Interviewer: The target is the bacterial toxin RelE: MHIIKPRTIREYERQHPDARASLEDWLIKVKAAKWDDISDVRQTFNRADPVVLQDGETVTVFNISGNKYRLITTVRYRKKKVFILMLLTHAEYSKETWKDQLCKPR

The starting minibinder is: SKAEERLVELLLRELRDLGMEIMDMDEDESERSIRRKLRRAKRLRRLVRRGLRRAEPEYRDRWKEALADAEDLIEYLEKEVEKAKEREANQ

Structure prediction before any mutation:
Amino acid sequence: MHIIKPRTIREYERQHPDARASLEDWLIKVKAAKWDDISDVRQTFNRADPVVLQDGETVTVFNISGNKYRLITTVRYRKKKVFILMLLTHAEYSKETWKDQLCKPR
Amino acid sequence: SKAEERLVELLLRELRDLGMEIMDMDEDESERSIRRKLRRAKRLRRLVRRGLRRAEPEYRDRWKEALADAEDLIEYLEKEVEKAKEREANQ
């Protein structure tokens, strides 16, 4: 898959040194992968979670450093592209305010 | 300050929205359309660079994230401009 925002991952590693090894592993596996659907994603990352936002957009959520962080992405399977949206702590993810940050206002 | 927080969060949202538009571009997206997105990414980078120069310590990481986002989108769009130029030259 082609990852559009690799500098953003490096910035997350700088901000969260305890996520560095897991983010580097994520990058290596995603760059080597050819995903056609969520089933293929789950073969690479079994805890990957597709979440449908209120505007109908689907994001794909990955666990980073166990359950400490959530990497919010969008995947375009046909185009083989992955776009990085945000890195959240578990607490930030559980509040679900990130959904409002990604959805367009009604 | 709250005003700084609101500004950096707005710019992060604008960069995410632009990224989603880029992800949805057609394979035959026109050079003109791609250049419009590139100009938007460059405007956002300029605003982010201005904000980073004045950033309060507690928001500096968010400004750095916004800068990384803008640089990634600009680089991607510059490559897409070159591809579109090649497609249109072969018409």
């Amino acid at each position: 898959m082609h990852i559009i925002k690799p500098r953003t991952i490096r910035e997350y590693e700088r901000q969260h040194p305890d996520a560095r090894a897991s983010l580097e592993d994520w990058l290596i596996k995603v760059k080597a992968a050819k995903w056609d659907d969520i089933s293929d994603v789950r073969q690479t990352f079994n805890r990957a979670d597709p979440v449908v936002l209120q505007d109908g957009e689907t994001v794909t959520v990955f666990n980073i450093s166990g359950n400490k962080y959530r990497l919010i992405t969008t995947v375009r399977y046909r185009k083989k592209k992955v776009f990085i949206l945000m890195l959240l702590t578990h607490a930030e993810y559980s509040k679900e305010t990130w959904k409002d940050q990604l959805c367009k206002p009604r | 300050s709250k005003a700084e927080e609101r500004l950096v969060e707005l710019l992060l949202r604008e960069l995410r929205d632009l990224g989603m538009e880029i992800m949805d571009m057609d394979e035959d997206e026109s050079e003109r359309s791609i250049r419009r997105k590139l100009r938007r990414a460059k405007r956002l980078r300029r605003l982010v660079r201005r904000g980073l120069r004045r950033a309060e310590p507690e928001y500096r990481d968010r400004w750095k994230e916004a800068l990384a986002d803008a640089e990634d989108l600009i680089e991607y769009l510059e490559k897409e401009v070159e591809k579109a130029k090649e497609r249109e030259a072969n018409q």

Designer: Every structure and binding outcome here is computed, not measured.

Interviewer: What's your best estimate for changing the binder's D to N at position 72 and E to K at 75?

Designer: Binding weakens sharply, by this estimate. Both acids formed salt bridges with the target's R7, and D72 also hydrogen-bonded to T8 and the nearby backbone. The binder now sits differently, with N72 against the target's Q54. Removing negative charge beside an arginine is a plausible cause.

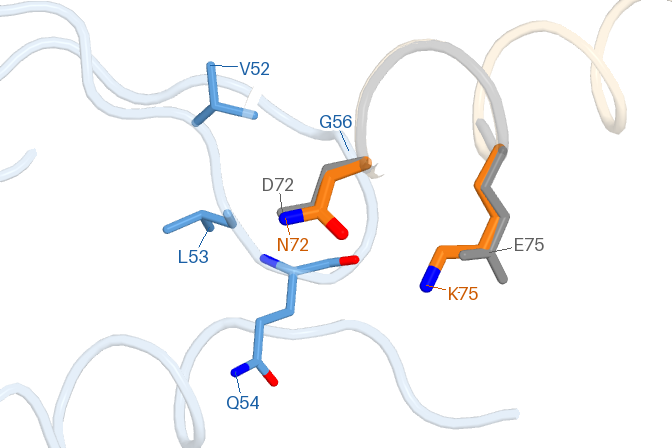
D72N and E75K near target L53 and Q54, with the old binder overlaid on the new pose, old side chains gray, new ones orange and target residues blue. Here and below, any dashes link polar atoms that lie close in one sampled model; the description keeps to bonds found in a majority of the models.

Interviewer: Would M to Y at position 23 leave binding unaffected?

Designer: No, predicted binding drops. In the binder's first helix, M23 lay against the target's I4, R76, K81, V82 and F83. Tyrosine keeps R76 and hydrogen-bonds to T74 but leaves the others, perhaps because its rigid ring fits poorly.

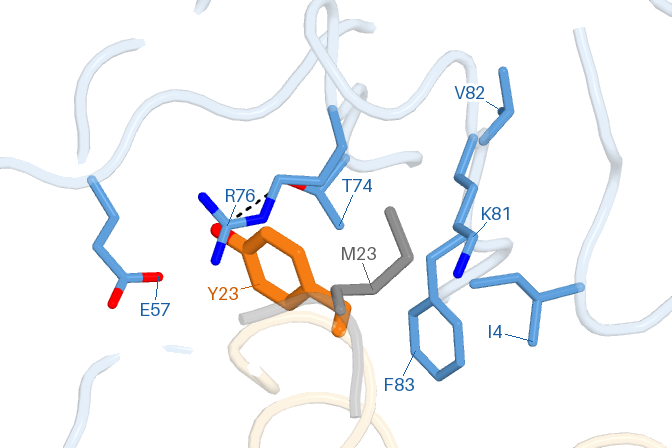
M23Y with target I4, T74, R76 and F83.

Interviewer: With D to Y at 24, D to T at 26 and L to I at 73, would binding suffer?

Designer: Yes, it is predicted to. The binder's D24 gives up a salt bridge with the target's R76, and tyrosine's hydrogen bond to target E57 may not compensate. The other positions had little contact, though their share is unknown.

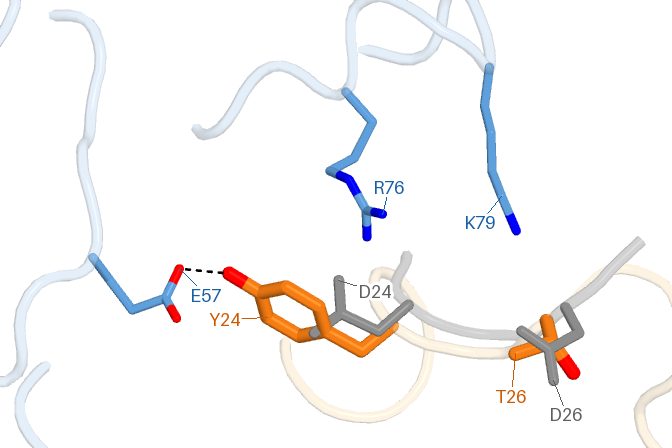
D24Y and D26T with target E57, R76 and K79.

Interviewer: What happens with G to I at 19, M to V at 20 and D to S at 72?

Designer: Computed binding decreases greatly. The binder's I19 gains packing on target K5 and F83, but V20 loses methionine's contacts with E57, T74 and F83. Serine at 72 only rests against K5, without aspartate's bonds to R7 and T8. Either loss could matter.

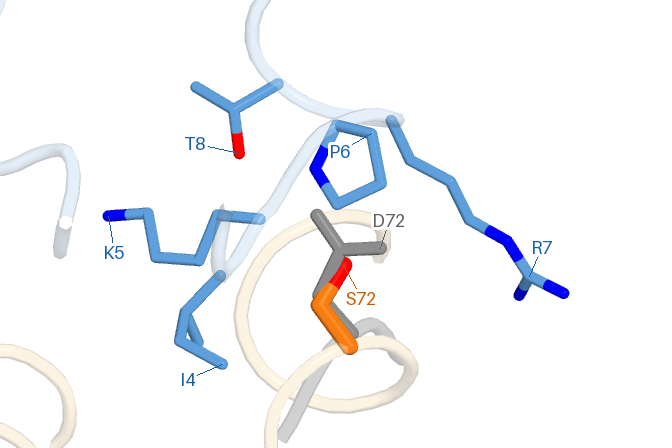
D72S with target K5, R7 and T8.

Interviewer: Would G to S at 19 with M to R at 20 set the binder back?

Designer: No, the prediction improves, making this the current lead. The binder's G19 only grazed target F83, whereas serine packs there and hydrogen-bonds to K5. Arginine at 20 forms salt bridges with the target's D55 and E57 and bonds to the L102 backbone. Positive charge appears to suit that acidic patch, though the substitutions share the credit.

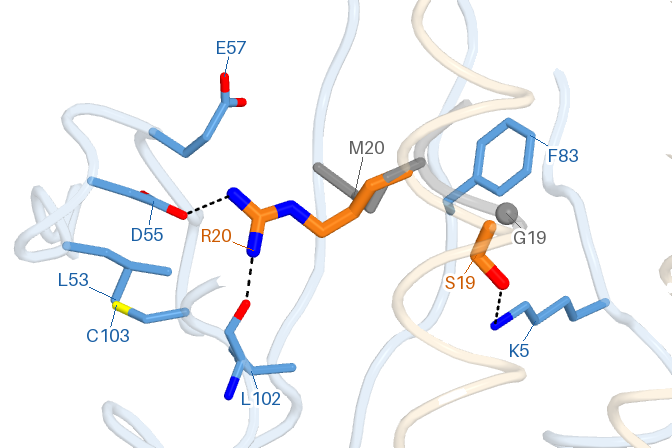
M20R and G19S with target K5, D55, E57, F83 and L102.

Interviewer: Tell me plainly, does L to W at 73 with Y to E at 76 help or harm?

Designer: It harms predicted binding badly. In the binder's third helix, W73 reaches beyond target K5 to I4 and F83, and E76 replaces a hydrogen bond to K81 with a salt bridge. That sounds favorable, but the binder's S19 loses its bond to K5, so tryptophan may be crowding it.

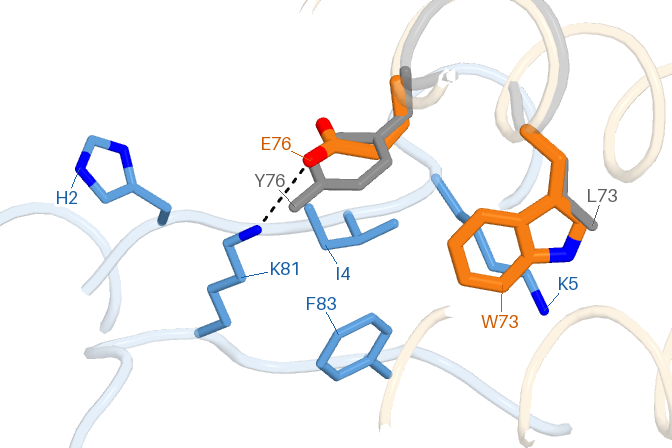
Y76E and L73W with target I4, K5, K81 and F83.

Interviewer: Does M to A at 23 strengthen, weaken or preserve binding?

Designer: Strengthens, by this estimate, and it becomes the current lead. Alanine gives up target T74 but still touches R76 and F83, and its backbone bonds to R76. The binder's R16 gains a hydrogen bond to the target's L85 backbone, and its Y76 packs against K81 and F83. A smaller side chain probably lets the helices settle better.

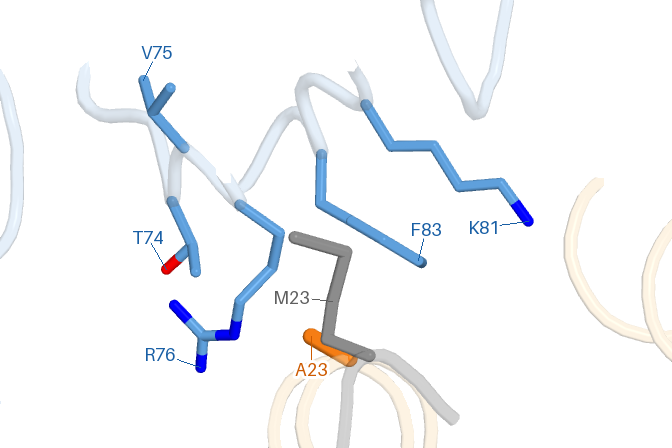
M23A with target T74, R76 and F83.

Interviewer: Is binding indifferent to E to K at 65 with E to H at 80?

Designer: No, it is expected to fall steeply. Lysine at 65 still touches the target's Y12 but loses glutamate's hydrogen bond, and histidine at 80 reduces a salt bridge with target K81 to a hydrogen bond. This largely basic surface seems to favor acidic partners.

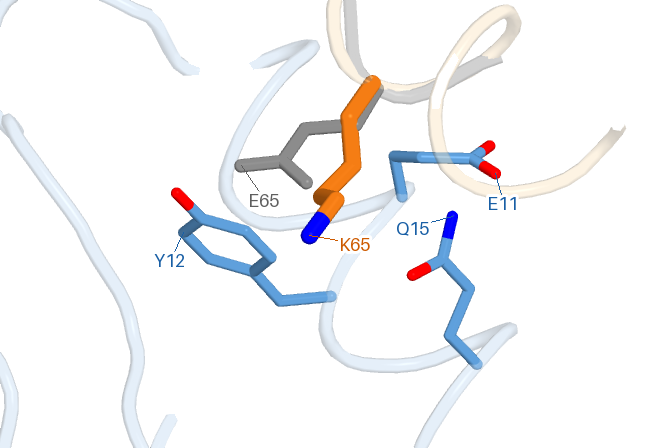
E65K with target E11, Y12 and Q15.

Interviewer: Would binding suffer from A to S at 23 and D to A at 72?

Designer: Yes, severely, in the prediction. The binder's S23 keeps alanine's packing and hydrogen-bonds to target R76. Its A72, however, cannot make aspartate's bonds to R7 and T8. I suspect that loss, although serine isn't tested alone.

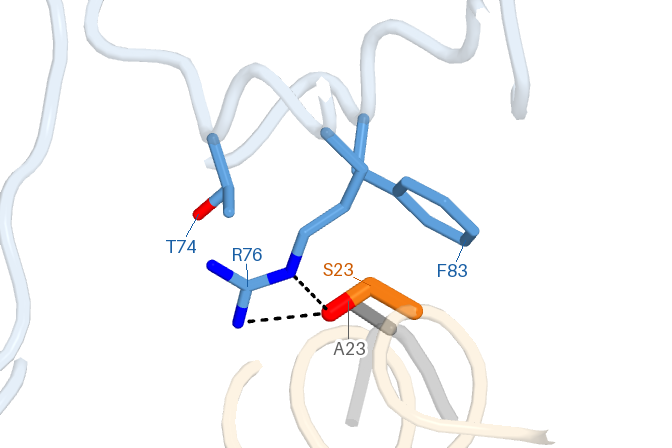
A23S with target T74, R76 and F83.

Interviewer: Suppose I introduce E to D at 9, D to A at 17 and K to F at 64?

Designer: Predicted binding increases, and all three join the current lead. The binder's K64 sat near the target's like-charged R14, and phenylalanine removes that repulsion while packing on E11. Position 17 still touches target K104, and 9 has no lasting contact. The binder's L10 and E14 also reach target P105. Charge relief may help, but no substitution is isolated.

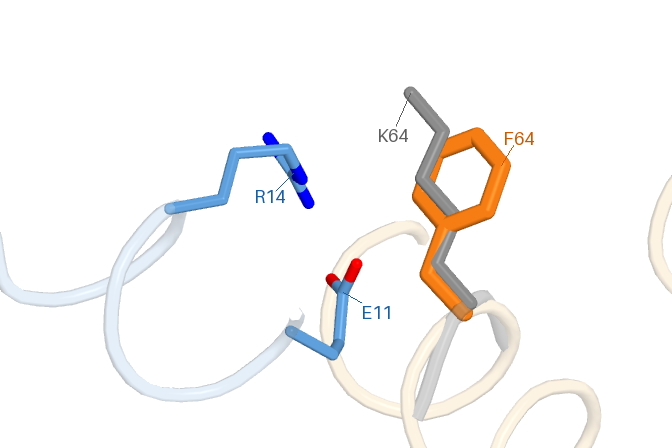
K64F with target E11 and R14.

Interviewer: Would A to L at 17, E to D at 71 and D to Q at 72 be a setback?

Designer: Yes, modelled binding worsens greatly. The shorter D71 hardly reaches the target's R7, and neutral Q72 keeps some hydrogen bonds, but both lose their salt bridges to it. Leucine at 17 adds contact with target C103, while the binder's L10 and E14 leave P105.

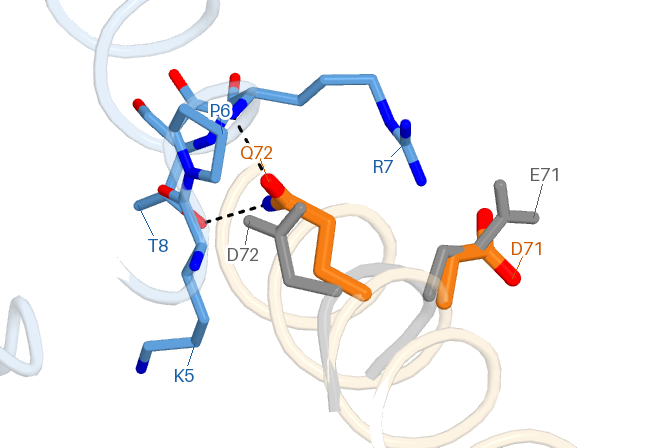
D72Q and E71D with target K5, R7 and T8.

Interviewer: Does R to I at 16 with D to R at 72 help or harm?

Designer: It harms the prediction heavily, and no reliable bound arrangement emerges, so I can't describe new contacts. Isoleucine cannot make arginine's side-chain bond to the target's L85 backbone, and arginine at 72 would presumably be repelled by target K5 and R7.

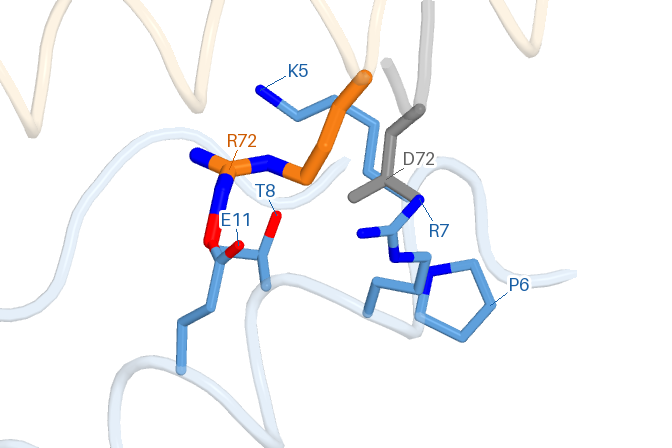
D72R with target K5, R7 and T8.

Interviewer: How do you estimate M to Q at 25 affects binding?

Designer: It roughly preserves it, by this estimate, and the current lead stays unchanged. This binder loop residue bonds to the target's K79 through its backbone, which glutamine does too.

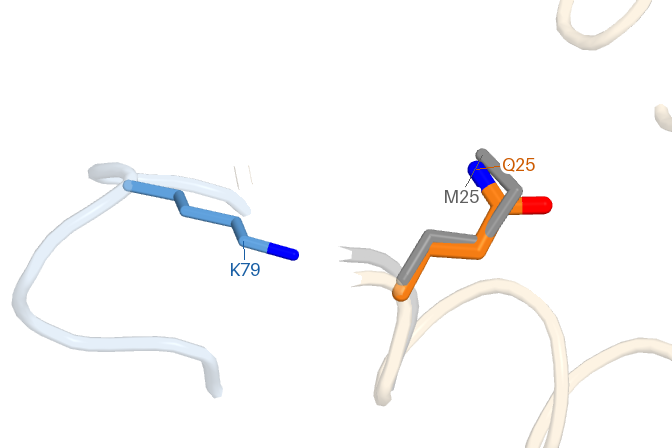
M25Q with target K79.

Interviewer: Is it true that R to K at 16 would leave binding unaffected?

Designer: No, computed binding drops. Lysine retains the charge and the packing on the target's M86 and L102, but misses the hydrogen bond to the L85 backbone. Arginine's longer reach and branched tip seem to matter.

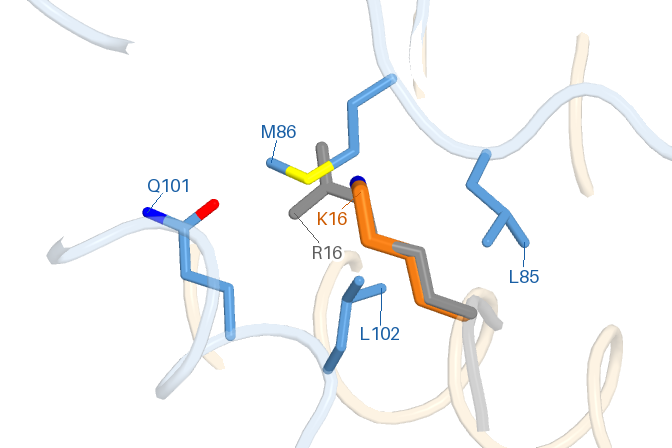
R16K with target L85, M86 and L102.

Interviewer: With A to W at 23, D to E at 26 and E to W at 71, does binding suffer?

Designer: Yes, it is predicted to suffer greatly. The binder's W23 reaches target T74 and L85 but loses the backbone bonds to R76 and K79. Tryptophan at 71 touches target R7 without a salt bridge, and 26 makes no stable contact. Both bulk and lost charge could contribute.

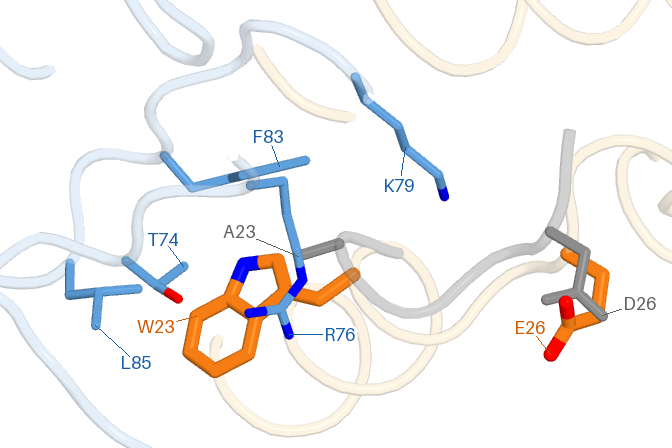
A23W and D26E with target T74, R76, K79 and L85.

Interviewer: What happens with R to Y at 16 and Y to F at 76?

Designer: Expected binding decreases sharply. The binder's Y16 packs against target L85 and L102 without arginine's backbone bond. Its F76, lacking a hydroxyl, loses the hydrogen bond to target K81, and also leaves F83. Packing apparently can't replace these polar contacts.

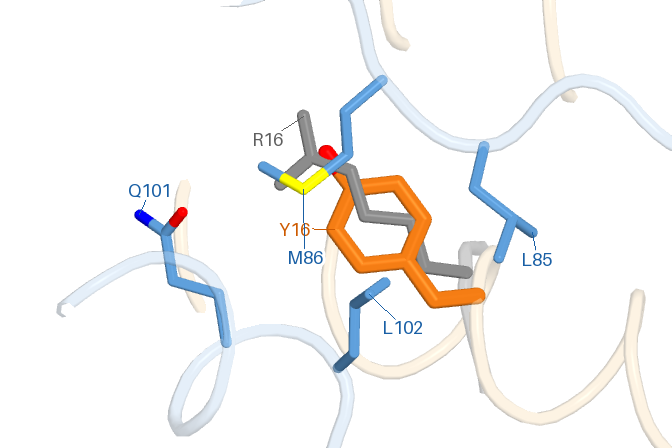
R16Y with target L85, M86 and L102.

Interviewer: Would A to L at 23 move the binder backward?

Designer: Yes, predicted binding worsens. Leucine adds contact with target T74 but loses the backbone bond to R76, while the binder's L10 and E21 leave target P105 and K104. As with methionine and tyrosine, the larger side chain seems to seat the helix less well.

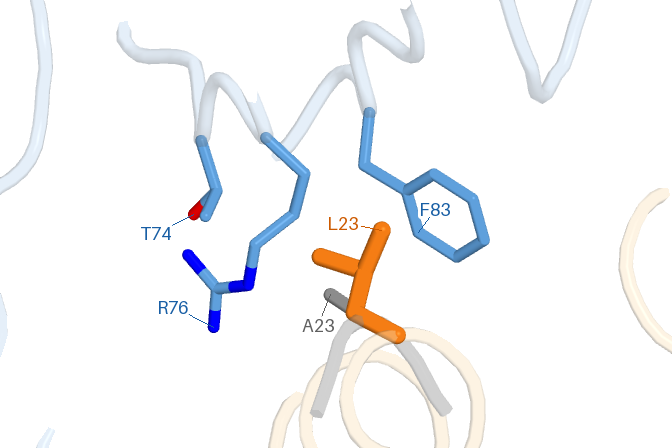
A23L with target T74, R76 and F83.

Interviewer: Which design comes out best overall?

Designer: The lead from step ten, carrying E9D, D17A, G19S, M20R, M23A and K64F. It is predicted to bind far better than the start, with a confidently modelled interface.

Its sequence is: SKAEERLVDLLLRELRALSREIADMDEDESERSIRRKLRRAKRLRRLVRRGLRRAEPEYRDRWFEALADAEDLIEYLEKEVEKAKEREANQ

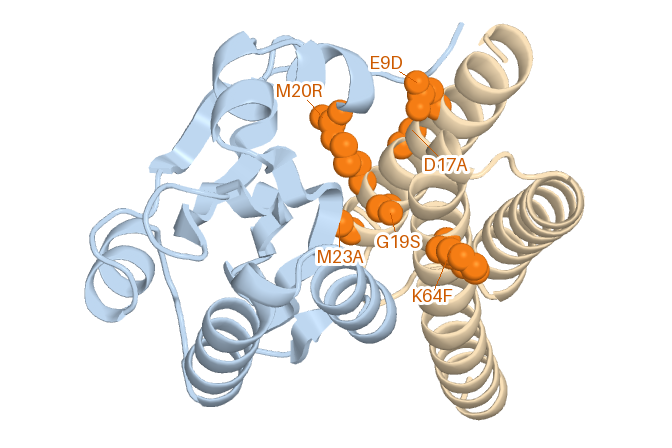
The final complex, with the target pale blue, the binder pale orange and side chains that differ from the start as orange spheres.

Interviewer: So what does this target want from a binder?

Designer: On the binder's first helix, the predictions favor arginine at 16 for the target's L85 backbone, and a small alanine at 23 beside R76 and F83. They favor serine at 19 together with arginine at 20, serving target K5 and the acidic D55 and E57, and aspartate at 24 for R76.

On the third helix, they favor acids at 71, 72 and 75 around the target's R7, glutamates at 65 and 80 for Y12 and K81, and tyrosine at 76 for K81 and F83. The best design also has a neutral residue at 64, near target R14. Every design replacing D72 fares far worse, though always with other substitutions, and most of these preferences likewise come from grouped changes.

The predictions argue against bulk at 23, even lysine in place of arginine at 16, and positive charge facing the target's basic residues.